The target is a transaldolase family protein from Vagococcus, and the sequence used here may represent just one of its domains. The binding site combines a strand, running from Val90 to Val93, with a helical surface that includes Pro95, Leu98, Lys99, Thr103, Ile106, Val107 and Phe114.

Target sequence: MASIKQSHPETSLLATAIYSAEQMYLAALAGCQYIAPYVNRMQVAGIDPYEEIHLARTFIDQKDLTAQIMGASFKNTRQIKKSYQAGAHVTTVAPDVLKQMSTQTIVEQAIAQFEKDSRSLS

The starting design is an 88-residue minibinder. Its second strand pairs with the target strand through backbone hydrogen bonds, while its first two helices lie against the helical surface.

Starting binder: GTLYIKNPKAVYELVKLIKKMKKGEMSEKDRKKFEKYFNEMLDEMKEYEDLQFILPKNKPPFDIILKNGKPVGFKLGNVEIYAEDFLQ

This is the structural model for those sequences.
């Protein structure tokens, strides 16, 4: 069941417990800044979360909406990777899933991002 | 969220290593040291049932927290991490 929560007190809107592209469309049109599809729970329910994320991302981009898709409910690192490939902007990750990520991979990605930020300043 | 880690050495060493990371000065030895302390920190965090890290795709996940120009902790995504002894 989808829900909308206002972040205290910064006035950001977050739509959580999202299980479908249609729920994401409605949240984006309602002005939610973050939309959180529950990726692992969708898969357990027999829903393809990556197709739903792709559809919602396409809608958001075509309508020039400001909502960001924030993947949530991850059980493993493959779900995180596939969510980004499908069009998620950010992800939420619990410590147990973060530990499953190779520390070497995390460090290399951070170094690459720091280097990218440095080049964009020049 | 804000976390206070009971292992102050891990937080201190991670801050130093993140500074090297930002400068592109991480040696292989530094990477192994990062892995050691990062995993020690994560093991302590297992006790926080509702803790979630927000990790953006196109931004560095680490940043250093300064107080009066002095490093006192670091951010991992949306989470600010301090050693408990920084409060003393």
């Amino acid at each position: 069941m989808a829900s909308i929560k206002q972040s205290h007190p910064e006035t950001s809107l977050l739509a959580t417990a999202i299980y479908s592209a249609e729920q994401m469309y409605l949240a984006a049109l309602a002005g939610c800044q973050y939309i959180a599809p529950y990726v692992n729970r969708m898969q357990v329910a027999g829903i393809d979360p990556y197709e739903e994320i792709h559809l919602a991302r396409t809608f958001i981009d075509q309508k020039d909406l400001t909502a960001q898709i924030m993947g949530a409910s991850f059980k493993n690192t493959r779900q995180i990777k596939k969510s980004y490939q499908a069009g998620a902007h950010v992800t939420t990750v619990a410590p147990d899933v973060l530990k499953q990520m190779s520390t070497q991979t995390i460090v290399e990605q951070a170094i690459a991002q720091f280097e990218k930020d440095s080049r964009s300043l020049s | 969220g804000t976390l206070y880690i009971k292992n102050p050495k891990a937080v201190y060493e991670l801050v130093k290593l993140i500074k090297k990371m930002k400068k592109g000065e991480m040696s292989e030895k530094d990477r192994k040291k990062f892995e050691k302390y990062f995993n020690e920190m994560l093991d302590e965090m297992k006790e926080y049932e509702d803790l979630q890290f927000i990790l953006p795709k196109n931004k560095p996940p680490f940043d250093i927290i300064l107080k009066n120009g002095k490093p006192v902790g670091f951010k991992l995504g949306n989470v600010e991490i301090y050693a408990e002894d920084f409060l003393q």

Nothing here has been tested at the bench: all structures and all effects on binding are computed. Each candidate is made from, and compared with, the best design so far, called the template. Mutations are always in the binder.

## Candidate 1: positions 57 and 61

The first candidate has leucine in place of both Lys57 and Pro61, loop residues that rest against the target's Tyr84 and Ala110, respectively. Computed binding is essentially unchanged, and the starting design remains the template.

Leu57 still lies against Tyr84, but Leu61 only grazes the target's Gln109. Small gains and losses elsewhere may cancel, and the added hydrophobic side chains bring no evident benefit.

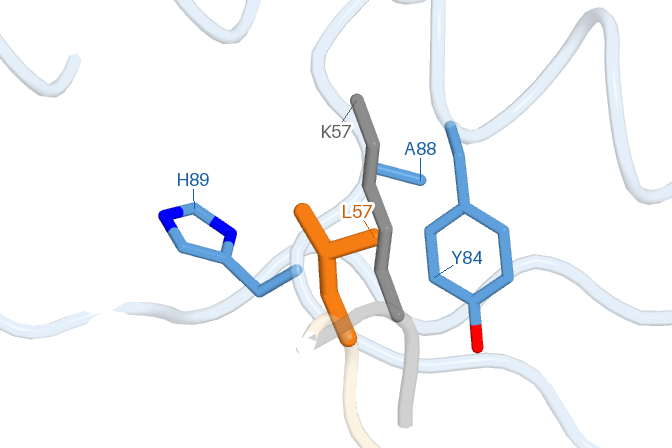
Leucine in place of Lys57 near the target's Tyr84, Ala88 and His89, with the old side chain in gray, the new one in orange and target residues in blue. The close-ups each come from a single predicted structure, whose polar contacts are dashed; some don't hold up in repeat predictions, and the text doesn't count them.

## Candidate 2: positions 22, 43 and 57

Here glutamate stands in place of both Lys22 and Asp43, and glycine in place of Lys57. In the template, helical Lys22 touches the target's Phe114, helical Asp43 forms a salt bridge with its Lys99, and Lys57 meets its Tyr84. The set is predicted to be harmless but no improvement, so it is not kept.

The glutamates preserve their predecessors' contacts. Gly57 gives up the packing on Tyr84 but makes a backbone hydrogen bond with the target's His89, perhaps an even exchange.

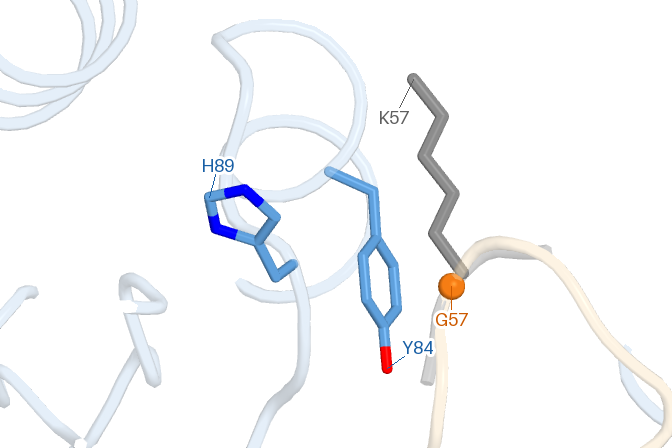
Glycine in place of Lys57, shown with the target's Tyr84 and His89.

## Candidate 3: position 55

This candidate has phenylalanine in place of Leu55, a residue of the pairing strand. The leucine's backbone bonds to the target's Tyr84 and Thr91, and its side chain contacts Val93. The mutation is predicted to stabilize the complex, and this design becomes the template.

Phe55 retains those interactions and also reaches the target's Leu98. Nearby, the binder's Gln52 gains a hydrogen bond to Thr92, and its Pro56 settles against Val90. The larger ring probably fills hydrophobic space between the target's strand and helix that leucine leaves open.

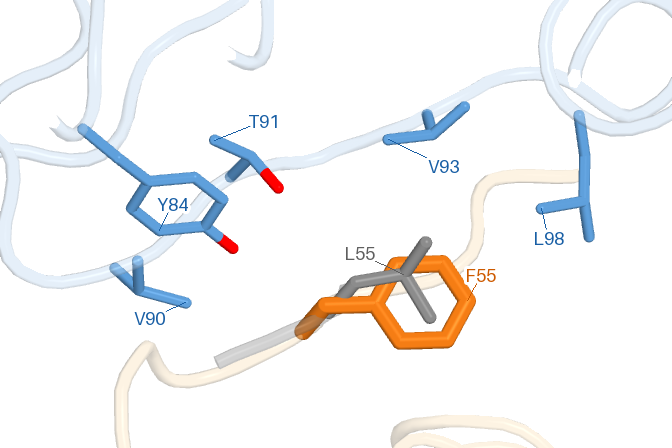
Phenylalanine in place of Leu55 among the target's Tyr84, Val90, Thr91, Val93 and Leu98.

## Candidate 4: position 58

Threonine is tried in place of Asn58, a loop residue whose backbone now forms a hydrogen bond with the target's Gln113. The prediction puts the candidate level with the template, which is retained.

Thr58 has no lasting contact with the target, and the binder's Pro56 comes away from Val90. Both lost interactions therefore seem to contribute little.

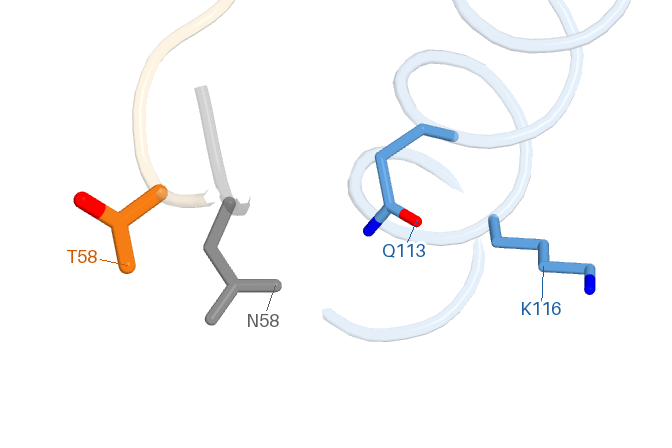
Threonine in place of Asn58, with the target's Gln113 and Lys116.

## Candidate 5: positions 54, 55 and 62

Three strand positions change together: methionine in place of Ile54, asparagine in place of Phe55 and tryptophan in place of Phe62. Ile54 only brushes the target, Phe55 sits against its Val93 and Leu98, and Phe62 against its Ile106 and Ala110. Computed binding falls sharply, and the candidate is discarded.

The model finds no reliable placement for this binder, so its contacts cannot be read. A small polar amide at hydrophobic position 55 is a plausible cause, but the other mutations may share the blame.

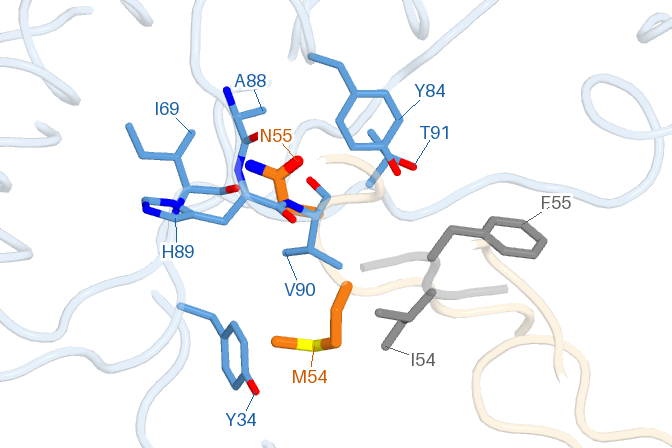
Asparagine in place of Phe55 and methionine in place of Ile54, overlaid on the template's pose near the target's Tyr84, Val90 and Thr91.

## Candidate 6: position 55

The sole mutation is methionine in place of Phe55, whose ring spans the target's Val93 and Leu98. This candidate is inferior by the score, and phenylalanine stays.

Met55 keeps its backbone bonds and touches Val93 but, like the original leucine, misses Leu98. Neighboring binder residues also lose contacts with the target's His89, Val90 and Thr92. Hydrophobicity alone seems insufficient, and the ring's breadth and rigidity probably matter too.

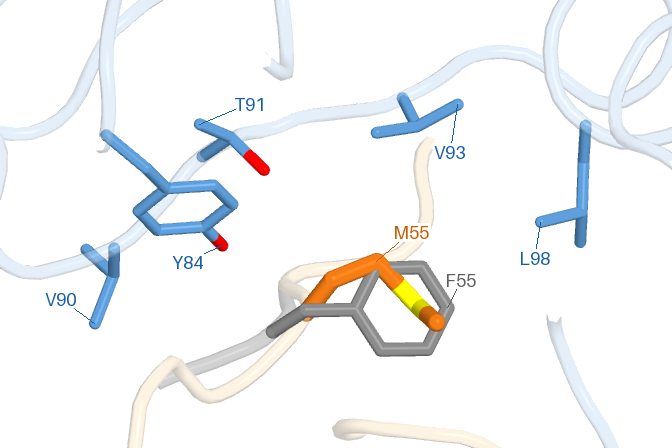
Methionine in place of Phe55, with the target's Tyr84, Val90, Thr91, Val93 and Leu98.

## Candidate 7: position 55

Next comes threonine in place of Phe55, again replacing the ring that contacts the target's Val93 and Leu98. The mutation is predicted to destabilize the complex severely and is rejected.

Thr55 keeps the strand pairing and even adds hydrogen bonds to the target's Thr91. However, it packs against neither Val93 nor Leu98, and the binder's Leu76 also loses hold of Leu98. Extra hydrogen bonds apparently cannot repay the loss of nonpolar packing here.

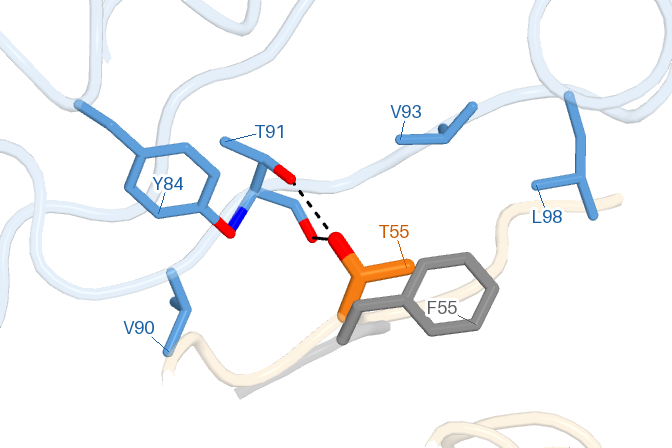
Threonine in place of Phe55, drawn with the target's Thr91, Val93 and Leu98.

## Candidate 8: positions 31 and 35

On the second helix, this candidate carries leucine in place of Arg31 and aspartate in place of Glu35. The arginine forms a salt bridge with the target's Glu108, and the glutamate leans on its Thr103. The pair comes out ahead in the prediction, and both mutations enter the template.

Leu31 gives up the salt bridge and lies against the target's Thr103, Gln104 and Val107, while the shorter Asp35 adds a hydrogen bond to Thr103. Close packing and a well-placed polar contact may outweigh an ion pair weakened by water, although neither mutation can be credited separately.

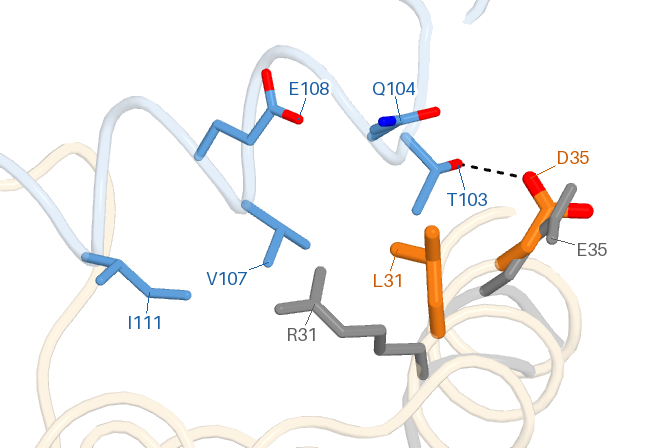
Leucine in place of Arg31 and aspartate in place of Glu35, facing the target's Thr103, Gln104, Val107, Glu108 and Ile111.

## Candidate 9: position 39

Aspartate in place of Asn39 puts a negative charge on a second-helix residue that lightly touches the target's Lys99 and Thr103. The change is predicted to be very harmful, so asparagine is retained.

Asp39 does form a salt bridge with Lys99, but the binder shifts. On its first helix, Ile18 leaves the target's Phe114, and Met21 leaves Val107 and Ile111. The new ion pair may draw the binder into a position that sacrifices more valuable hydrophobic contacts.

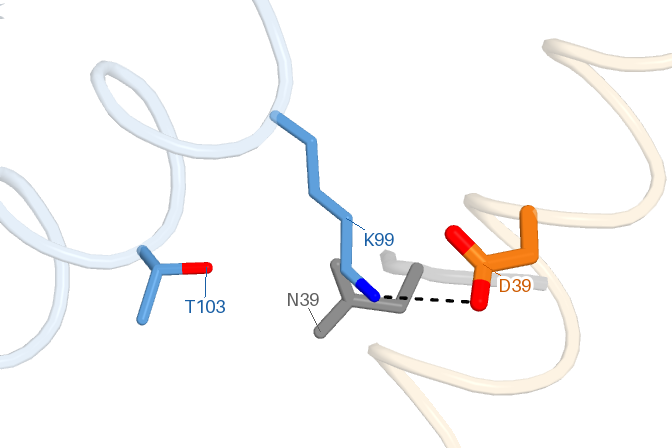
Aspartate in place of Asn39, beside the target's Lys99 and Thr103.

## Candidate 10: position 43

Leucine in place of Asp43 removes the second-helix carboxylate that pairs with the target's Lys99. Computed binding holds about steady, and the template stands.

Leu43 makes only glancing contact with the lysine. The salt bridge thus appears dispensable, as is common when water competes for both charges.

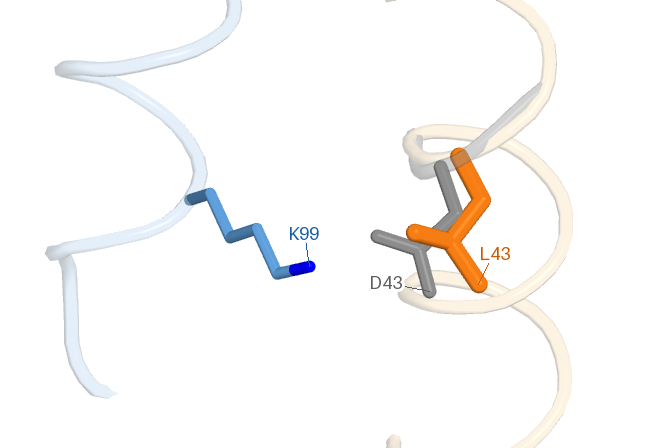
Leucine in place of Asp43, next to the target's Lys99.

## Candidate 11: position 34

This candidate has glutamate in place of Phe34, whose ring extends from the second helix onto the target's Thr103 and Val107. It falls far behind in the prediction and is dropped.

Glu34 forms a hydrogen bond with Thr103 but loses Val107. The binder's Ile18 also parts from the target's Phe114, and its Met21 from Ile111 and Phe114. A charged group probably suits this nonpolar patch poorly, and the ring may also help seat the first helix.

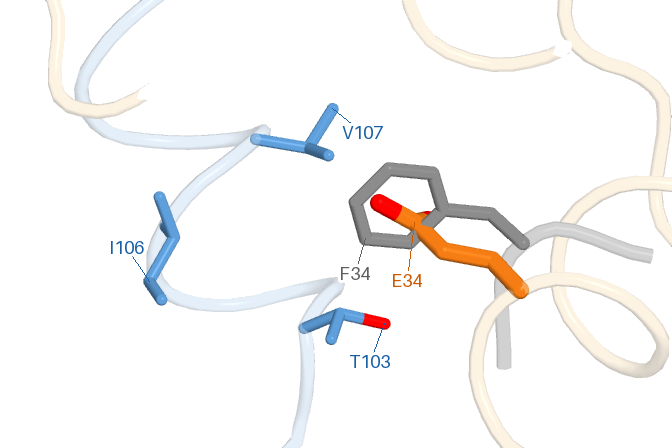
Glutamate in place of Phe34, with the target's Thr103, Ile106 and Val107.

## Candidate 12: position 83

Proline is introduced in place of Ala83, a residue of the binder's fifth strand with no persistent target contact. The candidate is superior by the score and becomes the template.

Pro83 makes no steady contact either, so the interface does not explain the gain. Proline restricts the backbone and might steady the binder's fold, but that is conjecture.

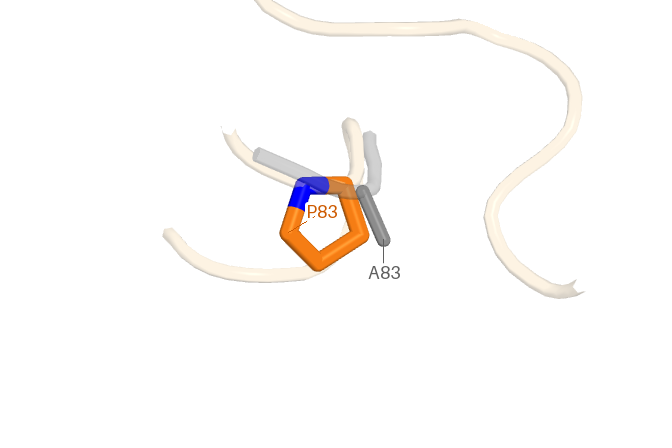
Proline in place of Ala83, with no target residue near enough to be drawn.

## Candidate 13: positions 34 and 35

Tryptophan in place of Phe34 is combined with leucine in place of Asp35. The phenylalanine covers the target's Thr103 and Val107, and the aspartate is hydrogen-bonded to Thr103. Computed binding goes down steeply, and neither mutation is kept.

The binder shifts, with Trp34 now bonding to the target's Ser102 and resting on Ile106, while Leu35 scarcely reaches Thr103. The first helix loses contacts with the target's Val107, Ile111 and Phe114. Tryptophan may be too bulky for the original fit, though the lost aspartate bond could also contribute.

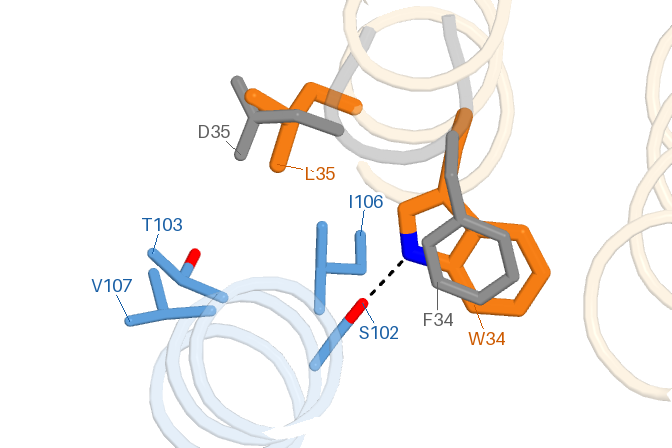
Tryptophan in place of Phe34 and leucine in place of Asp35, near the target's Ser102, Thr103, Ile106 and Val107.

## Candidate 14: positions 38, 53 and 57

The mutations are tyrosine in place of Phe38, valine in place of Phe53 and glutamate in place of Lys57. Both phenylalanines contact the target's Leu98, and Phe53 also touches Pro95 and pairs with the backbone of Val93. Lys57 lies on the target's Tyr84, its backbone bonded to His89. The combination is predicted to destabilize the complex greatly and is set aside.

No dependable binding position emerges. Shrinking one ring and adding a hydroxyl to the other may spoil the packing around Leu98, but the individual effects cannot be separated.

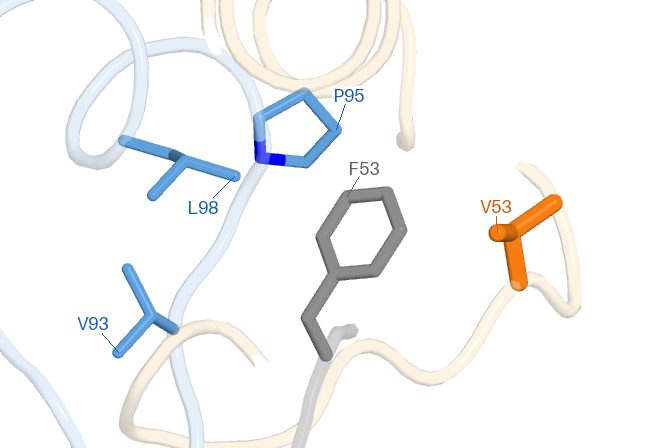
Valine in place of Phe53, overlaid on the template's pose with the target's Val93, Pro95 and Leu98.

## Candidate 15: positions 38 and 39

Here the second helix has threonine in place of Phe38 and lysine in place of Asn39, residues that contact the target's Leu98 and Lys99, respectively. The candidate is far inferior by the score, leaving the template unchanged.

Again the model cannot place the binder with confidence. Threonine removes much nonpolar surface, and lysine brings a positive charge near the target's Lys99. Either or both could be responsible.

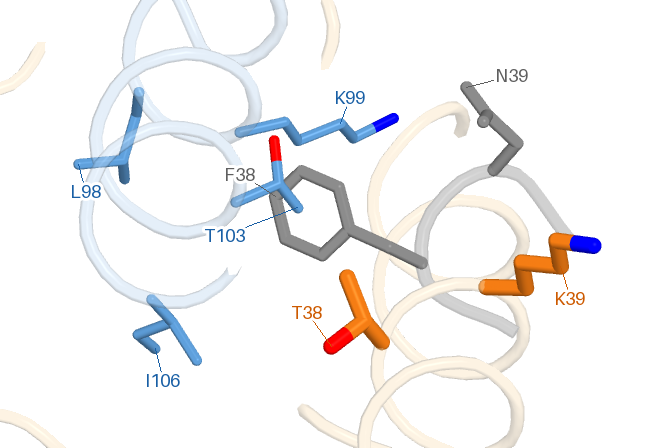
Threonine in place of Phe38 and lysine in place of Asn39, with the target's Leu98, Lys99, Thr103 and Ile106.

## Candidate 16: positions 31, 49 and 57

This candidate has tyrosine in place of Leu31, proline in place of Glu49 and alanine in place of Lys57. Leu31 touches the target's Thr103, Gln104 and Val107, Glu49 lies in a loop without steady target contact, and Lys57 meets the target's Tyr84 and His89. Together the mutations are predicted to be helpful, and all three are carried forward.

Tyr31 packs against Gln104 and Val107 and forms a hydrogen bond with Glu108, the original arginine's partner. Ala57 preserves the lysine's contacts, and Pro49 adds none. Tyrosine's combination of ring and hydroxyl is an attractive explanation, but a stiffer loop at position 49 or the smaller residue at 57 may also contribute.

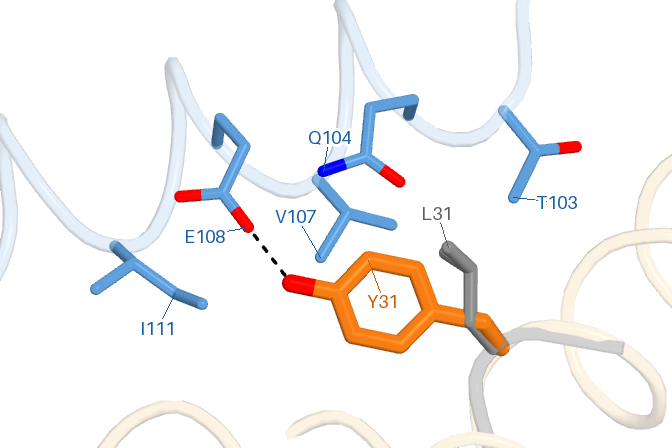
Tyrosine in place of Leu31, facing the target's Thr103, Gln104, Val107, Glu108 and Ile111.

## What the target wants from a binder

Candidate 16 is the best design overall. It differs from the start by Tyr31, Asp35, Pro49, Phe55, Ala57 and Pro83. Its predicted binding is far better than that of the starting design, and its interface is modelled with confidence.

Final binder: GTLYIKNPKAVYELVKLIKKMKKGEMSEKDYKKFDKYFNEMLDEMKEYPDLQFIFPANKPPFDIILKNGKPVGFKLGNVEIYPEDFLQ

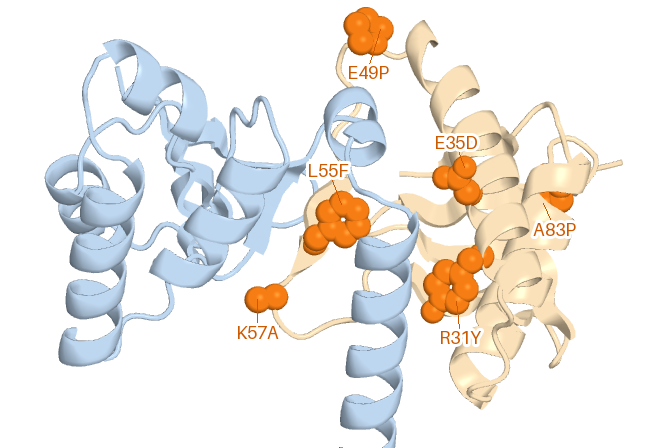
The final complex, with the target in pale blue, the binder in pale orange and side chains that differ from the start as orange spheres.

The predictions favor a binder that pairs with the target's strand through positions 53 and 55 and covers the neighboring hydrophobic surface. Phenylalanine is the best residue tried at 55, where it reaches the target's Val93 and Leu98. It is also favored at 34, against Thr103 and Val107, with the binder's Ile18 and Met21 extending the nonpolar contact toward the target's Ile111 and Phe114. The phenylalanines at 38, 53 and 62 appear worth keeping, although they are changed only in combination with other residues.

At the edge of this surface, the predictions favor tyrosine at 31 and aspartate at 35, which combine packing with hydrogen bonds to the target's Glu108 and Thr103, though neither is tested alone. Positions 43, 57 and 58 appear tolerant. The changes to avoid, according to the model, are smaller or polar side chains at 55, glutamate at 34, and salt bridges gained at the cost of hydrophobic packing, as with aspartate at 39.